# Design review: an antibody Fv against the HCLS1-binding protein 3 PX domain

The target is the PX domain of human HCLS1-binding protein 3: GLDLTVPQHQEVRGKMMSGHVEYQILVVTRLAAFKSAKHRPEDVVQFLVSKKYSEIEEFYQKLSSRYAAASLPPLPRKVLFVGESDIRERRAVFNEILRCVSKDAELAGSPELLEFLGTRSPGA

The starting Fv, with its heavy chain (HC) and light chain (LC) each numbered sequentially: VH: QVQLVQSGAEVKKPGSSVKVSCKASGYTFSSYPIHWVRQAPGQGLEWIGVISLEADMLAYNQKFKGRATITADKSTSTAYMELSSLRSEDTAVYYCARNGPDFDYRNQLLDVWGQGTLVTVSS VL: QIQLTQSPSSLSASVGDRVTITCSASSSDGDNYWYQQKPGKAPKAWIYKTSNLASGVPSRFSGSGSGTDYTLTISSLQPEDFATYYCQQAYGDSVTFGGGTKVEIK

Predicted structure:
Amino acid sequence: GLDLTVPQHQEVRGKMMSGHVEYQILVVTRLAAFKSAKHRPEDVVQFLVSKKYSEIEEFYQKLSSRYAAASLPPLPRKVLFVGESDIRERRAVFNEILRCVSKDAELAGSPELLEFLGTRSPGA
Amino acid sequence: QVQLVQSGAEVKKPGSSVKVSCKASGYTFSSYPIHWVRQAPGQGLEWIGVISLEADMLAYNQKFKGRATITADKSTSTAYMELSSLRSEDTAVYYCARNGPDFDYRNQLLDVWGQGTLVTVSS
Amino acid sequence: QIQLTQSPSSLSASVGDRVTITCSASSSDGDNYWYQQKPGKAPKAWIYKTSNLASGVPSRFSGSGSGTDYTLTISSLQPEDFATYYCQQAYGDSVTFGGGTKVEIK
């Protein structure tokens, strides 16, 4: 199967005197989509994916619009100025959302999830 | 050359309204919140409110709720602040200011300011 | 809403003096920012996220603090530092400025 958790977060400094919060998603899976030719079918792959709120929001909205039967917890309220308590709440809710995704057979195999967890950046 | 250029000084009578414009250049206007801040003569800075087109959010200082209206026009890269039911206490320099990049990730720096617009309210 | 109390409201000091300005917040959830304003001019970004100097700010300036108590320090006051300094915080959907500290040269 697929196991998704959000065990930690970090603040990341931006280029223009700015910073942001990235949420660390721990992916533990046997799914073939995350394996290379070196892996056997029973092998477990483990890696981290870093995502900011807006990326998780975009993912959430894609799932909600395409999989109407999905019963996902609501996203935390947007605020303009995020504090320490907001970061903690967001991390807890994201953890719950991703657990729900991992336990739903349709969502756990969805192309939207694969795209979200696989980074398609040039040269990376 | 990130720049915010505001409309000119205004003289208004009590009870009227004023609308101050703030034209942005040198950056992607819709990606950065615009704040409005005023300063009465000899006084400190007082936050009026903020608009964020990207976050689709609008917030006001409770003191001005019901009297202040903040809007923005993406096509002209211009933000506006309208204050109604003017009183002599509203005499101030009104500033627009840009919130720096990644504001939703705990960067609340007002990094670029307009030159200010003096609004004088007198009978 | 967060309330910010700056101290002192004004001070007079000589060139070369060490100057410290304080900003006390009613809540510890926000980050601290500082602005410099000279008469007749718009404020300028000065210090962000407590201790980081904005571009072009001289190294004699420093910021520090945590929780509810923050400071701006000028290690050796220069004539061009004559200005009013404002602290600022934002939390939730609200922004607050301190009352300002006017620094005058003796």
């Amino acid at each position: 199967g697929l196991d998704l958790t959000v065990p930690q977060h970090q603040e990341v400094r931006g280029k223009m005197m700015s910073g942001h919060v990235e949420y660390q998603i721990l992916v533990v899976t046997r799914l073939a989509a995350f394996k290379s030719a070196k892996h056997r079918p029973e092998d477990v792959v483990q890696f981290l994916v870093s995502k900011k709120y807006s990326e998780i929001e975009e993912f959430y909205q894609k799932l909600s619009s395409r999989y109407a039967a999905a019963s996902l917890p609501p996203l935390p309220r947007k605020v303009l100025f995020v504090g320490e308590s907001d970061i903690r709440e967001r991390r807890a809710v994201f953890n719950e959302i991703l657990r729900c995704v991992s336990k739903d057979a349709e969502l756990a195999g969805s192309p939207e999830l694969l795209e979200f967890l696989g980074t398609r950046s040039p040269g990376a | 050359q990130v720049q915010l250029v505001q409309s000119g000084a205004e003289v208004k009578k009590p009870g009227s309204s004023v609308k101050v414009s703030c034209k942005a250049s040198g950056y992607t206007f819709s990606s950065y919140p615009i704040h409005w801040v005023r300063q009465a003569p000899g006084q400190g800075l007082e936050w009026i409110g903020v608009i964020s087109l990207e976050a689709d959010m609008l917030a006001y200082n409770q003191k001005f709720k019901g009297r202040a209206t903040i809007t923005a026009d993406k096509s002209t890269s211009t933000a506006y602040m309208e204050l109604s039911s003017l009183r002599s206490e509203d005499t101030a320099v009104y500033y627009c200011a840009r919130n720096g990049p990644d504001f939703d990730y705990r960067n609340q720096l007002l990094d670029v300011w307009g030159q200010g617009t003096l609004v004088t309210v007198s009978s | 809403q967060i309330q910010l109390t700056q101290s002192p409201s004004s001070l007079s000091a000589s060139v070369g003096d060490r100057v410290t300005i304080t900003c006390s917040a009613s809540s510890s959830d926000g980050d601290n920012y500082w602005y410099q304003q000279k008469p007749g001019k718009a404020p300028k970004a000065w210090i962000y996220k407590t201790s980081n100097l904005a571009s072009g700010v001289p190294s004699r300036f420093s910021g520090s603090g945590s929780g509810t108590d923050y400071t701006l320090t000028i290690s050796s006051l220069q004539p061009e530092d004559f200005a009013t300094y404002y602290c600022q915080q934002a939390y939730g959907d609200s922004v607050t400025f301190g009352g300002g500290t006017k620094v005058e040269i003796k």

All structures and outcomes here come from computation, and none has been measured by experiment.

## The CDR3 loops

The first variant swaps LC alanine 90 to tryptophan in CDR-L3. The starting design, which is the initial baseline, has no reliable placement on the target, so the alanine has no assignable contacts. Judged against the baseline, the swap confers no change in predicted binding. The larger aromatic side chain leaves the Fv just as poorly placed.

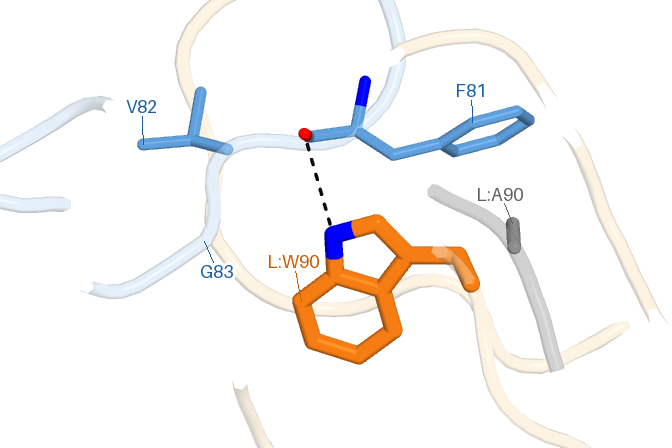
LC alanine 90 to tryptophan, with the old side chain in gray, the new one in orange, and target Phe81, Val82 and Gly83 in blue. Each close-up shows one of several predicted models, with close polar atoms joined by dashes; the discussion ignores those that don't recur across predictions.

The next variant swaps HC tyrosine 105 to leucine in CDR-H3, again with no trustworthy contacts for the old residue. Taken alone, this variant is expected to bind as poorly as the baseline. Neither design settles on the target, so the comparison says little about what the position prefers.

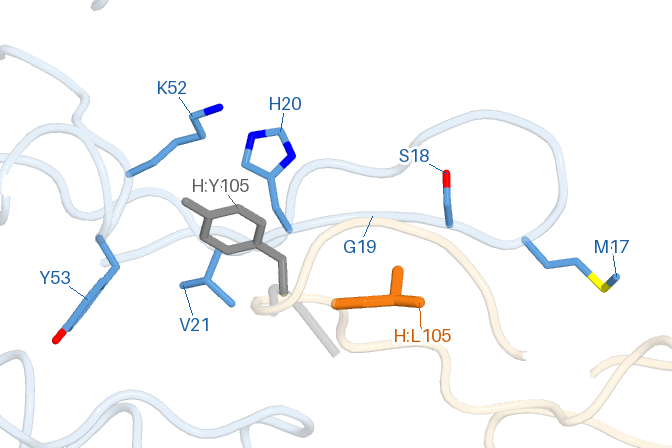
HC tyrosine 105 to leucine, with target Met17 through Val21, Lys52 and Tyr53.

Two swaps come together next: HC phenylalanine 103 to aspartate and LC tyrosine 91 to serine. Neither aromatic residue has a defined partner in the baseline. The model says the pair strengthens the interface, and this variant becomes the baseline. The Fv now takes a definite position, with HC Asp103 resting against target Lys52 in a salt bridge and LC Ser91 just grazing target Phe81. The charge pair may anchor CDR-H3, and the smaller serine may make room at CDR-L3, but their contributions cannot be separated.

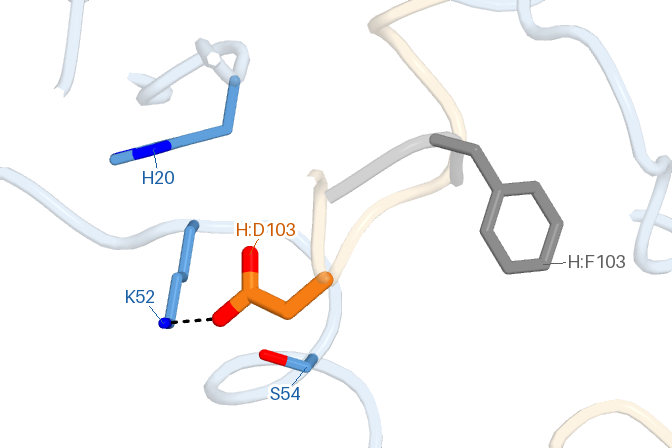
HC phenylalanine 103 to aspartate, with the old binder laid onto the new pose beside target His20, Lys52 and Ser54.

The following variant swaps HC glutamine 108 to histidine. The glutamine lies against target Phe81 and hydrogen-bonds to the backbone of target Val82. This variant is predicted to be a better binder than the baseline and is carried forward. Histidine keeps those contacts and adds packing against Val82, while LC Asp93 loses a salt bridge to target Arg77. The flat ring probably fits this hydrophobic patch better than a flexible amide, while still offering a nitrogen for the hydrogen bond.

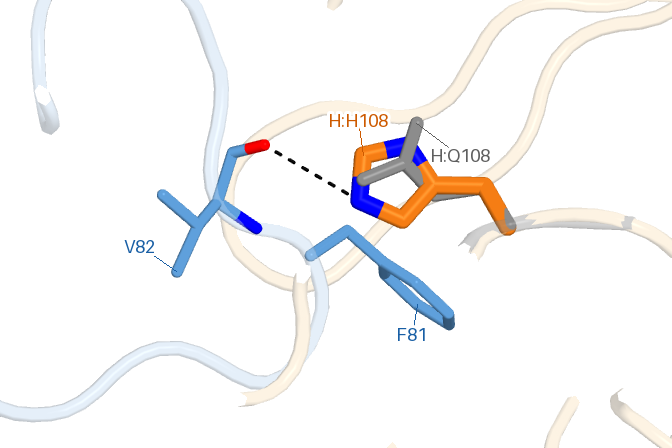
HC glutamine 108 to histidine, with target Phe81 and Val82.

## The LC framework beside target Arg13 and Met17

This variant swaps LC tyrosine 48 to aspartate. The tyrosine hydrogen-bonds to target Arg13 and leans on target Met17. The predicted effect on binding is about neutral, and the baseline keeps its tyrosine. Aspartate forms a salt bridge with Arg13 and still contacts Met17. Among other shifts, HC Asp103 gains a hydrogen bond to target His20, and HC Arg106 stops packing against target Val82. The new charge pair may simply be worth about as much as what it replaces.

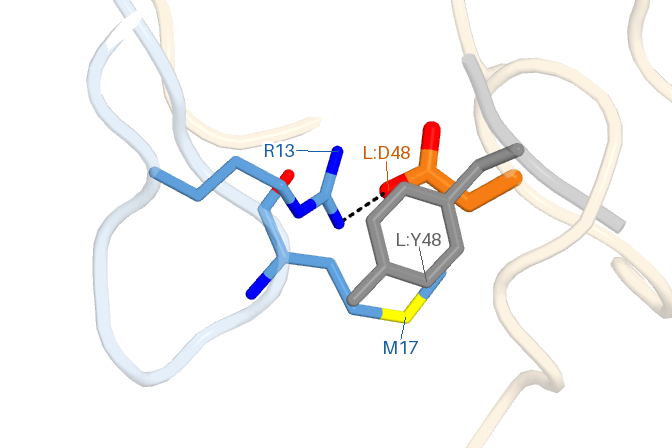
LC tyrosine 48 to aspartate, with target Arg13 and Met17.

## The HC loops around target Leu80, Phe81 and Val82

In CDR-H3, the next variant swaps HC asparagine 99 to tyrosine. The asparagine makes only glancing contact with target Phe81. In this binder, the swap sharply reduces predicted binding and is dropped. The Fv no longer docks convincingly, so there are no new contacts to inspect. A plausible reading is that the base of the loop has no room for a large ring.

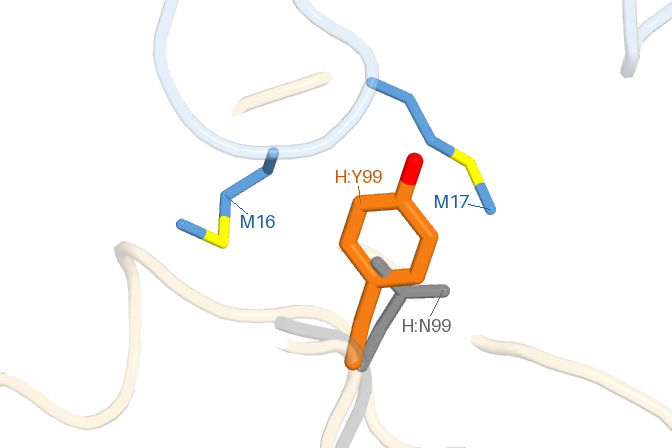
HC asparagine 99 to tyrosine, with the old binder laid onto the new pose near target Met16 and Met17.

Another variant combines HC tyrosine 105 to leucine with LC serine 94 to valine. In the current baseline, the tyrosine packs against target Leu80 and shares a backbone hydrogen bond with target Val82, while the serine only brushes target Phe81. Judged against the baseline, the pair confers diminished predicted binding and is not kept. The new residues preserve those contacts. Elsewhere, HC Arg106 loses its packing against target His20, although LC Asn52 picks up target Arg13 and LC Asp93 regains target Arg77. These mixed changes do not reveal which swap is responsible.

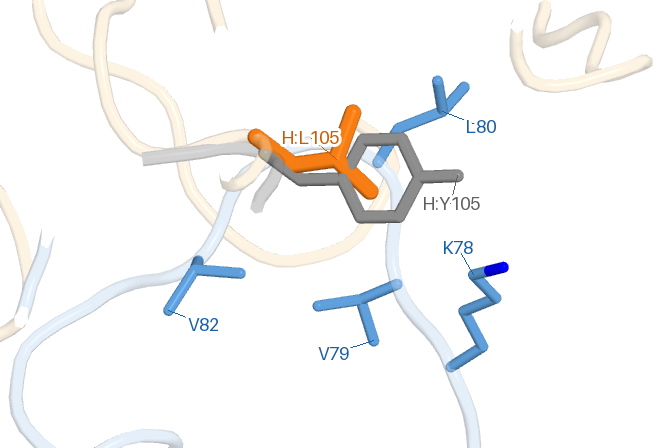
HC tyrosine 105 to leucine, with target Lys78, Val79, Leu80 and Val82.

The next swap is HC arginine 106 to glycine. The arginine forms salt bridges with target Glu11 and Glu84, packs against target His20, Val21, Val82 and Ile87, and hydrogen-bonds to the Val82 backbone. Taken alone, this variant may well bind less tightly than the baseline, according to the model, so arginine stays. Glycine retains only a faint contact with Val82, and neighboring HC Tyr105 loses its Leu80 packing and backbone hydrogen bond. Arginine likely suits this site because its long stem covers nonpolar residues while its charged tip reaches the acids. Glycine does neither and may also loosen the loop.

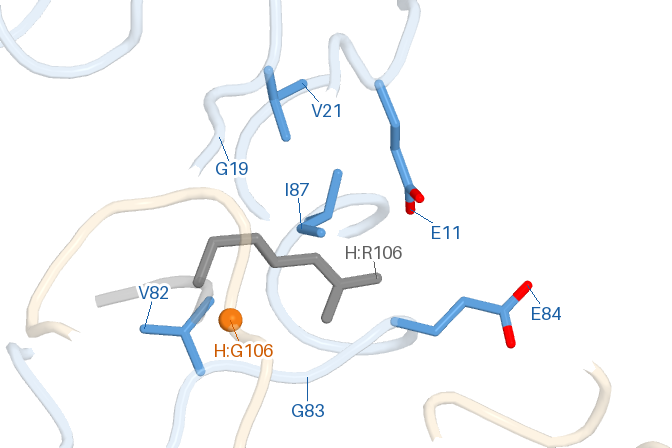
HC arginine 106 to glycine, with target residues including Glu11, Val21, Val82, Glu84 and Ile87.

The following variant swaps HC histidine 35 to tyrosine in CDR-H1 and HC methionine 57 to tryptophan in CDR-H2. The histidine sits against target Phe81, and the methionine against target Leu80. The model says the pair greatly weakens the interface, and the baseline stands. No dependable docked arrangement remains. Both swaps add bulk where contact already exists, so crowding is a likely cause, though either or both could be responsible.

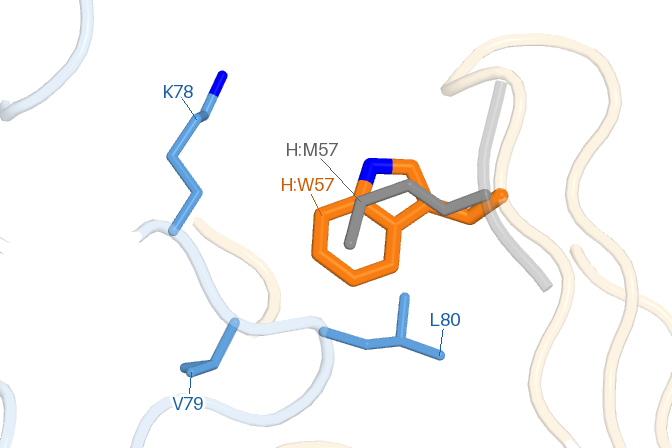
HC methionine 57 to tryptophan, with target Lys78, Val79 and Leu80.

HC tyrosine 105 to leucine now appears by itself, replacing the residue that covers target Leu80 and pairs its backbone with target Val82. This variant is predicted to be a worse binder than the baseline and is set aside. Leucine keeps those interactions, and once again HC Arg106 loses target His20 while LC Asp93 regains target Arg77. This swap therefore lowers predicted binding even without the change at LC Ser94. The broad tyrosine ring may cover Leu80 better or help position the adjacent arginine, a benefit that would not show in the undocked starting design.

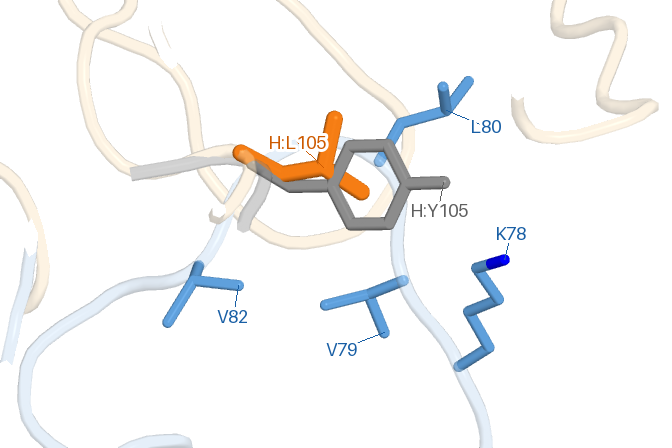
HC tyrosine 105 to leucine as a single swap, with target Lys78, Val79, Leu80 and Val82.

## Both chains along the target's Leu80 to Asp86 stretch

In CDR-L3, the next variant swaps LC glycine 92 to glutamate. The glycine's backbone hydrogen-bonds to the backbone of target Leu80 and Phe81. The predicted effect is favorable for binding, and the variant becomes the baseline. Glutamate keeps the backbone bonds, though it brings a like charge near target Asp86. Elsewhere, LC Asn52 gains packing and a hydrogen bond with target Arg13, and LC Asp31 no longer sits close to the like-charged target Glu84. LC Lys49 trades a salt bridge with target Glu11 for contact with target Gly19. The glutamate's own contacts do not explain the gain, which may come from this resettling of the LC.

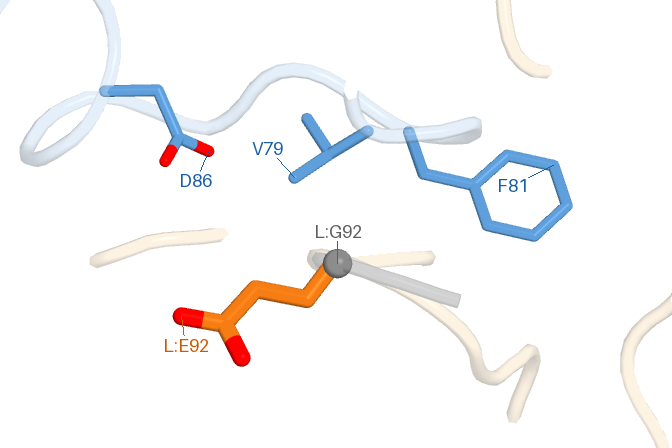
LC glycine 92 to glutamate, with target Val79, Phe81 and Asp86.

Another variant swaps HC valine 50 to tyrosine in CDR-H2, where the valine packs against target Phe81. In this binder, the swap severely reduces predicted binding, so valine stays. The model can no longer place the Fv with any certainty. Tyrosine probably intrudes on the space that Phe81 occupies beside the compact valine.

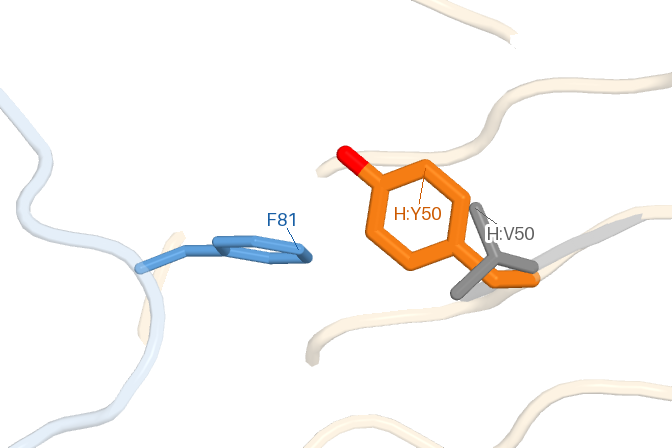
HC valine 50 to tyrosine, with the old binder laid onto the new pose beside target Phe81.

The next variant pairs HC aspartate 102 to leucine with LC serine 91 to tyrosine, the starting residue at that position. The aspartate skims target Gly19, and the serine lightly touches target Phe81. Judged against the baseline, the pair confers greatly diminished predicted binding and is dropped. HC Leu102 just reaches target Leu80, while LC Tyr91 lies against target Gly83 and Asp86. The salt bridge to target Lys52 passes from HC Asp103 to HC Asp104, and HC Tyr105 loses its backbone bond to target Val82. CDR-H3 appears to slip out of register, which the added bulk, the lost charge or both could cause.

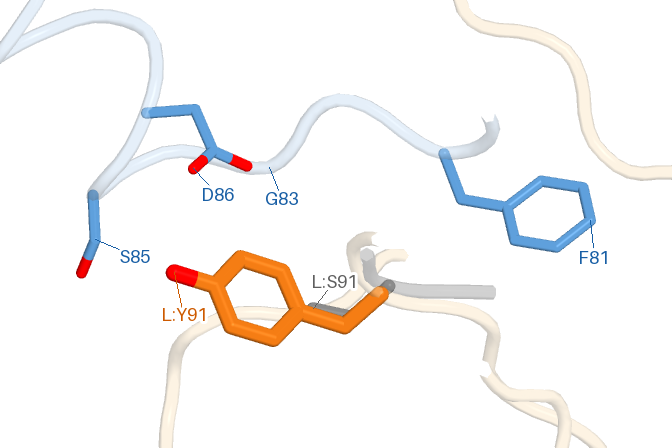
LC serine 91 to tyrosine, with target Phe81, Gly83, Ser85 and Asp86.

The following swap is HC histidine 108 to proline. In this baseline, the histidine contacts target Phe81 and hydrogen-bonds to the backbone of target Val82. Taken alone, the variant is expected to bind far less tightly than the baseline and is not kept. Proline still meets Phe81 but lacks the hydrogen bond. HC Val50 shifts from Phe81 to target Leu80, and packing is lost between HC Asp103 and target Lys52 and between HC Arg106 and target Val21. Beyond the missing bond, proline's rigid backbone probably distorts the loop.

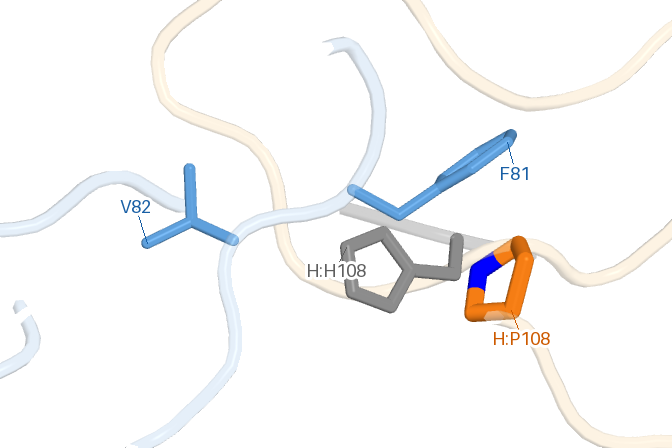
HC histidine 108 to proline, with target Phe81 and Val82.

Another variant swaps LC serine 91 to methionine, where the serine has only marginal contact with target Phe81. The model says this weakens the interface, so serine stays. Methionine engages Phe81 no further, and HC Asp103 gives up its salt bridge with target Lys52 to lie against target Gly19 and His20. Both variants that enlarge Ser91 break that same pairing, which suggests that bulk here shifts how the Fv sits.

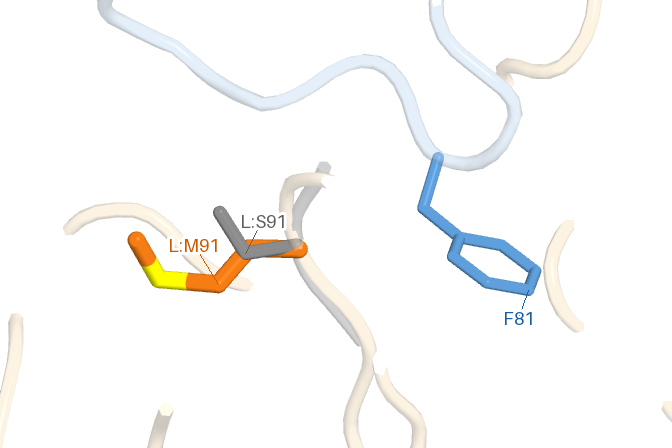
LC serine 91 to methionine, with target Phe81.

The next variant combines HC histidine 108 to proline with LC aspartate 93 to tyrosine. The histidine rests on target Phe81 and bonds to the backbone of target Val82, while the aspartate grazes target Leu80 and Phe81. This variant is predicted to be a far worse binder than the baseline, and neither swap is kept. It has no reliable position on the target. Proline alone already brings a large predicted loss, so the tyrosine's own effect remains uncertain.

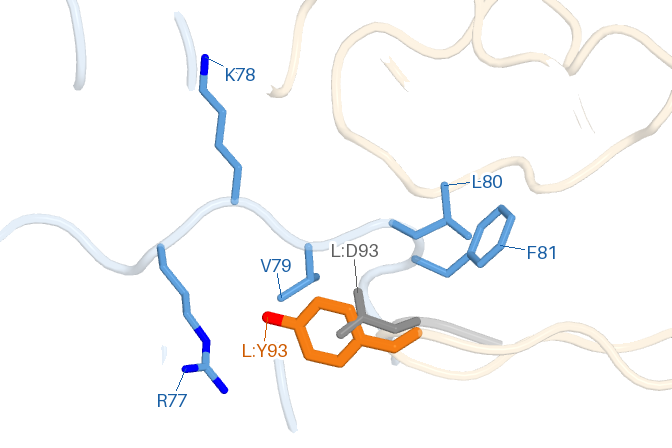
LC aspartate 93 to tyrosine, with target Arg77 through Phe81.

## The interface as a whole

The best design carries HC phenylalanine 103 to aspartate, HC glutamine 108 to histidine, LC tyrosine 91 to serine and LC glycine 92 to glutamate. It is predicted to bind far better than the start, with moderate confidence in the modelled interface.

Its sequence is: VH: QVQLVQSGAEVKKPGSSVKVSCKASGYTFSSYPIHWVRQAPGQGLEWIGVISLEADMLAYNQKFKGRATITADKSTSTAYMELSSLRSEDTAVYYCARNGPDDDYRNHLLDVWGQGTLVTVSS VL: QIQLTQSPSSLSASVGDRVTITCSASSSDGDNYWYQQKPGKAPKAWIYKTSNLASGVPSRFSGSGSGTDYTLTISSLQPEDFATYYCQQASEDSVTFGGGTKVEIK

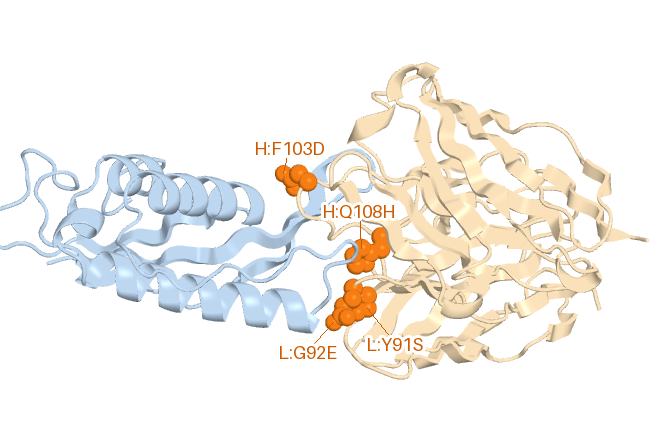
The whole final complex, with the target in pale blue, the binder in pale orange, and side chains that differ from the start as orange spheres.

The predictions favor a binder that surrounds target Phe81 and hydrogen-bonds to the nearby backbone. HC His35, Val50 and His108 pack around that ring together with LC Ala90 and Val95, while HC Met57 and Tyr105 cover target Leu80. HC Tyr105, Arg106 and His108 bond to the backbone of target Val82, and LC Glu92 to that of target Leu80 and Phe81.

In CDR-H3, the favored side chains are tyrosine over leucine at 105, a long, positively charged residue at 106 to reach target Glu11 and Glu84, and a compact hydrogen-bonding ring at 108. An acid at HC 103 facing target Lys52 belongs to the favored arrangement, although its effect is never isolated. In CDR-L3, the predictions favor a small residue at 91 and, for less clear reasons, glutamate over glycine at 92.

They disfavor glycine at HC 106, proline at HC 108, and added bulk around Phe81 at HC 50, HC 99 and LC 91, as well as enlarging HC 35 and 57 together. Salt bridges to target Arg13 or Arg77 bring no net predicted gain in the variants that add them, so the fit around Phe81 and the seating of CDR-H3 appear to come first.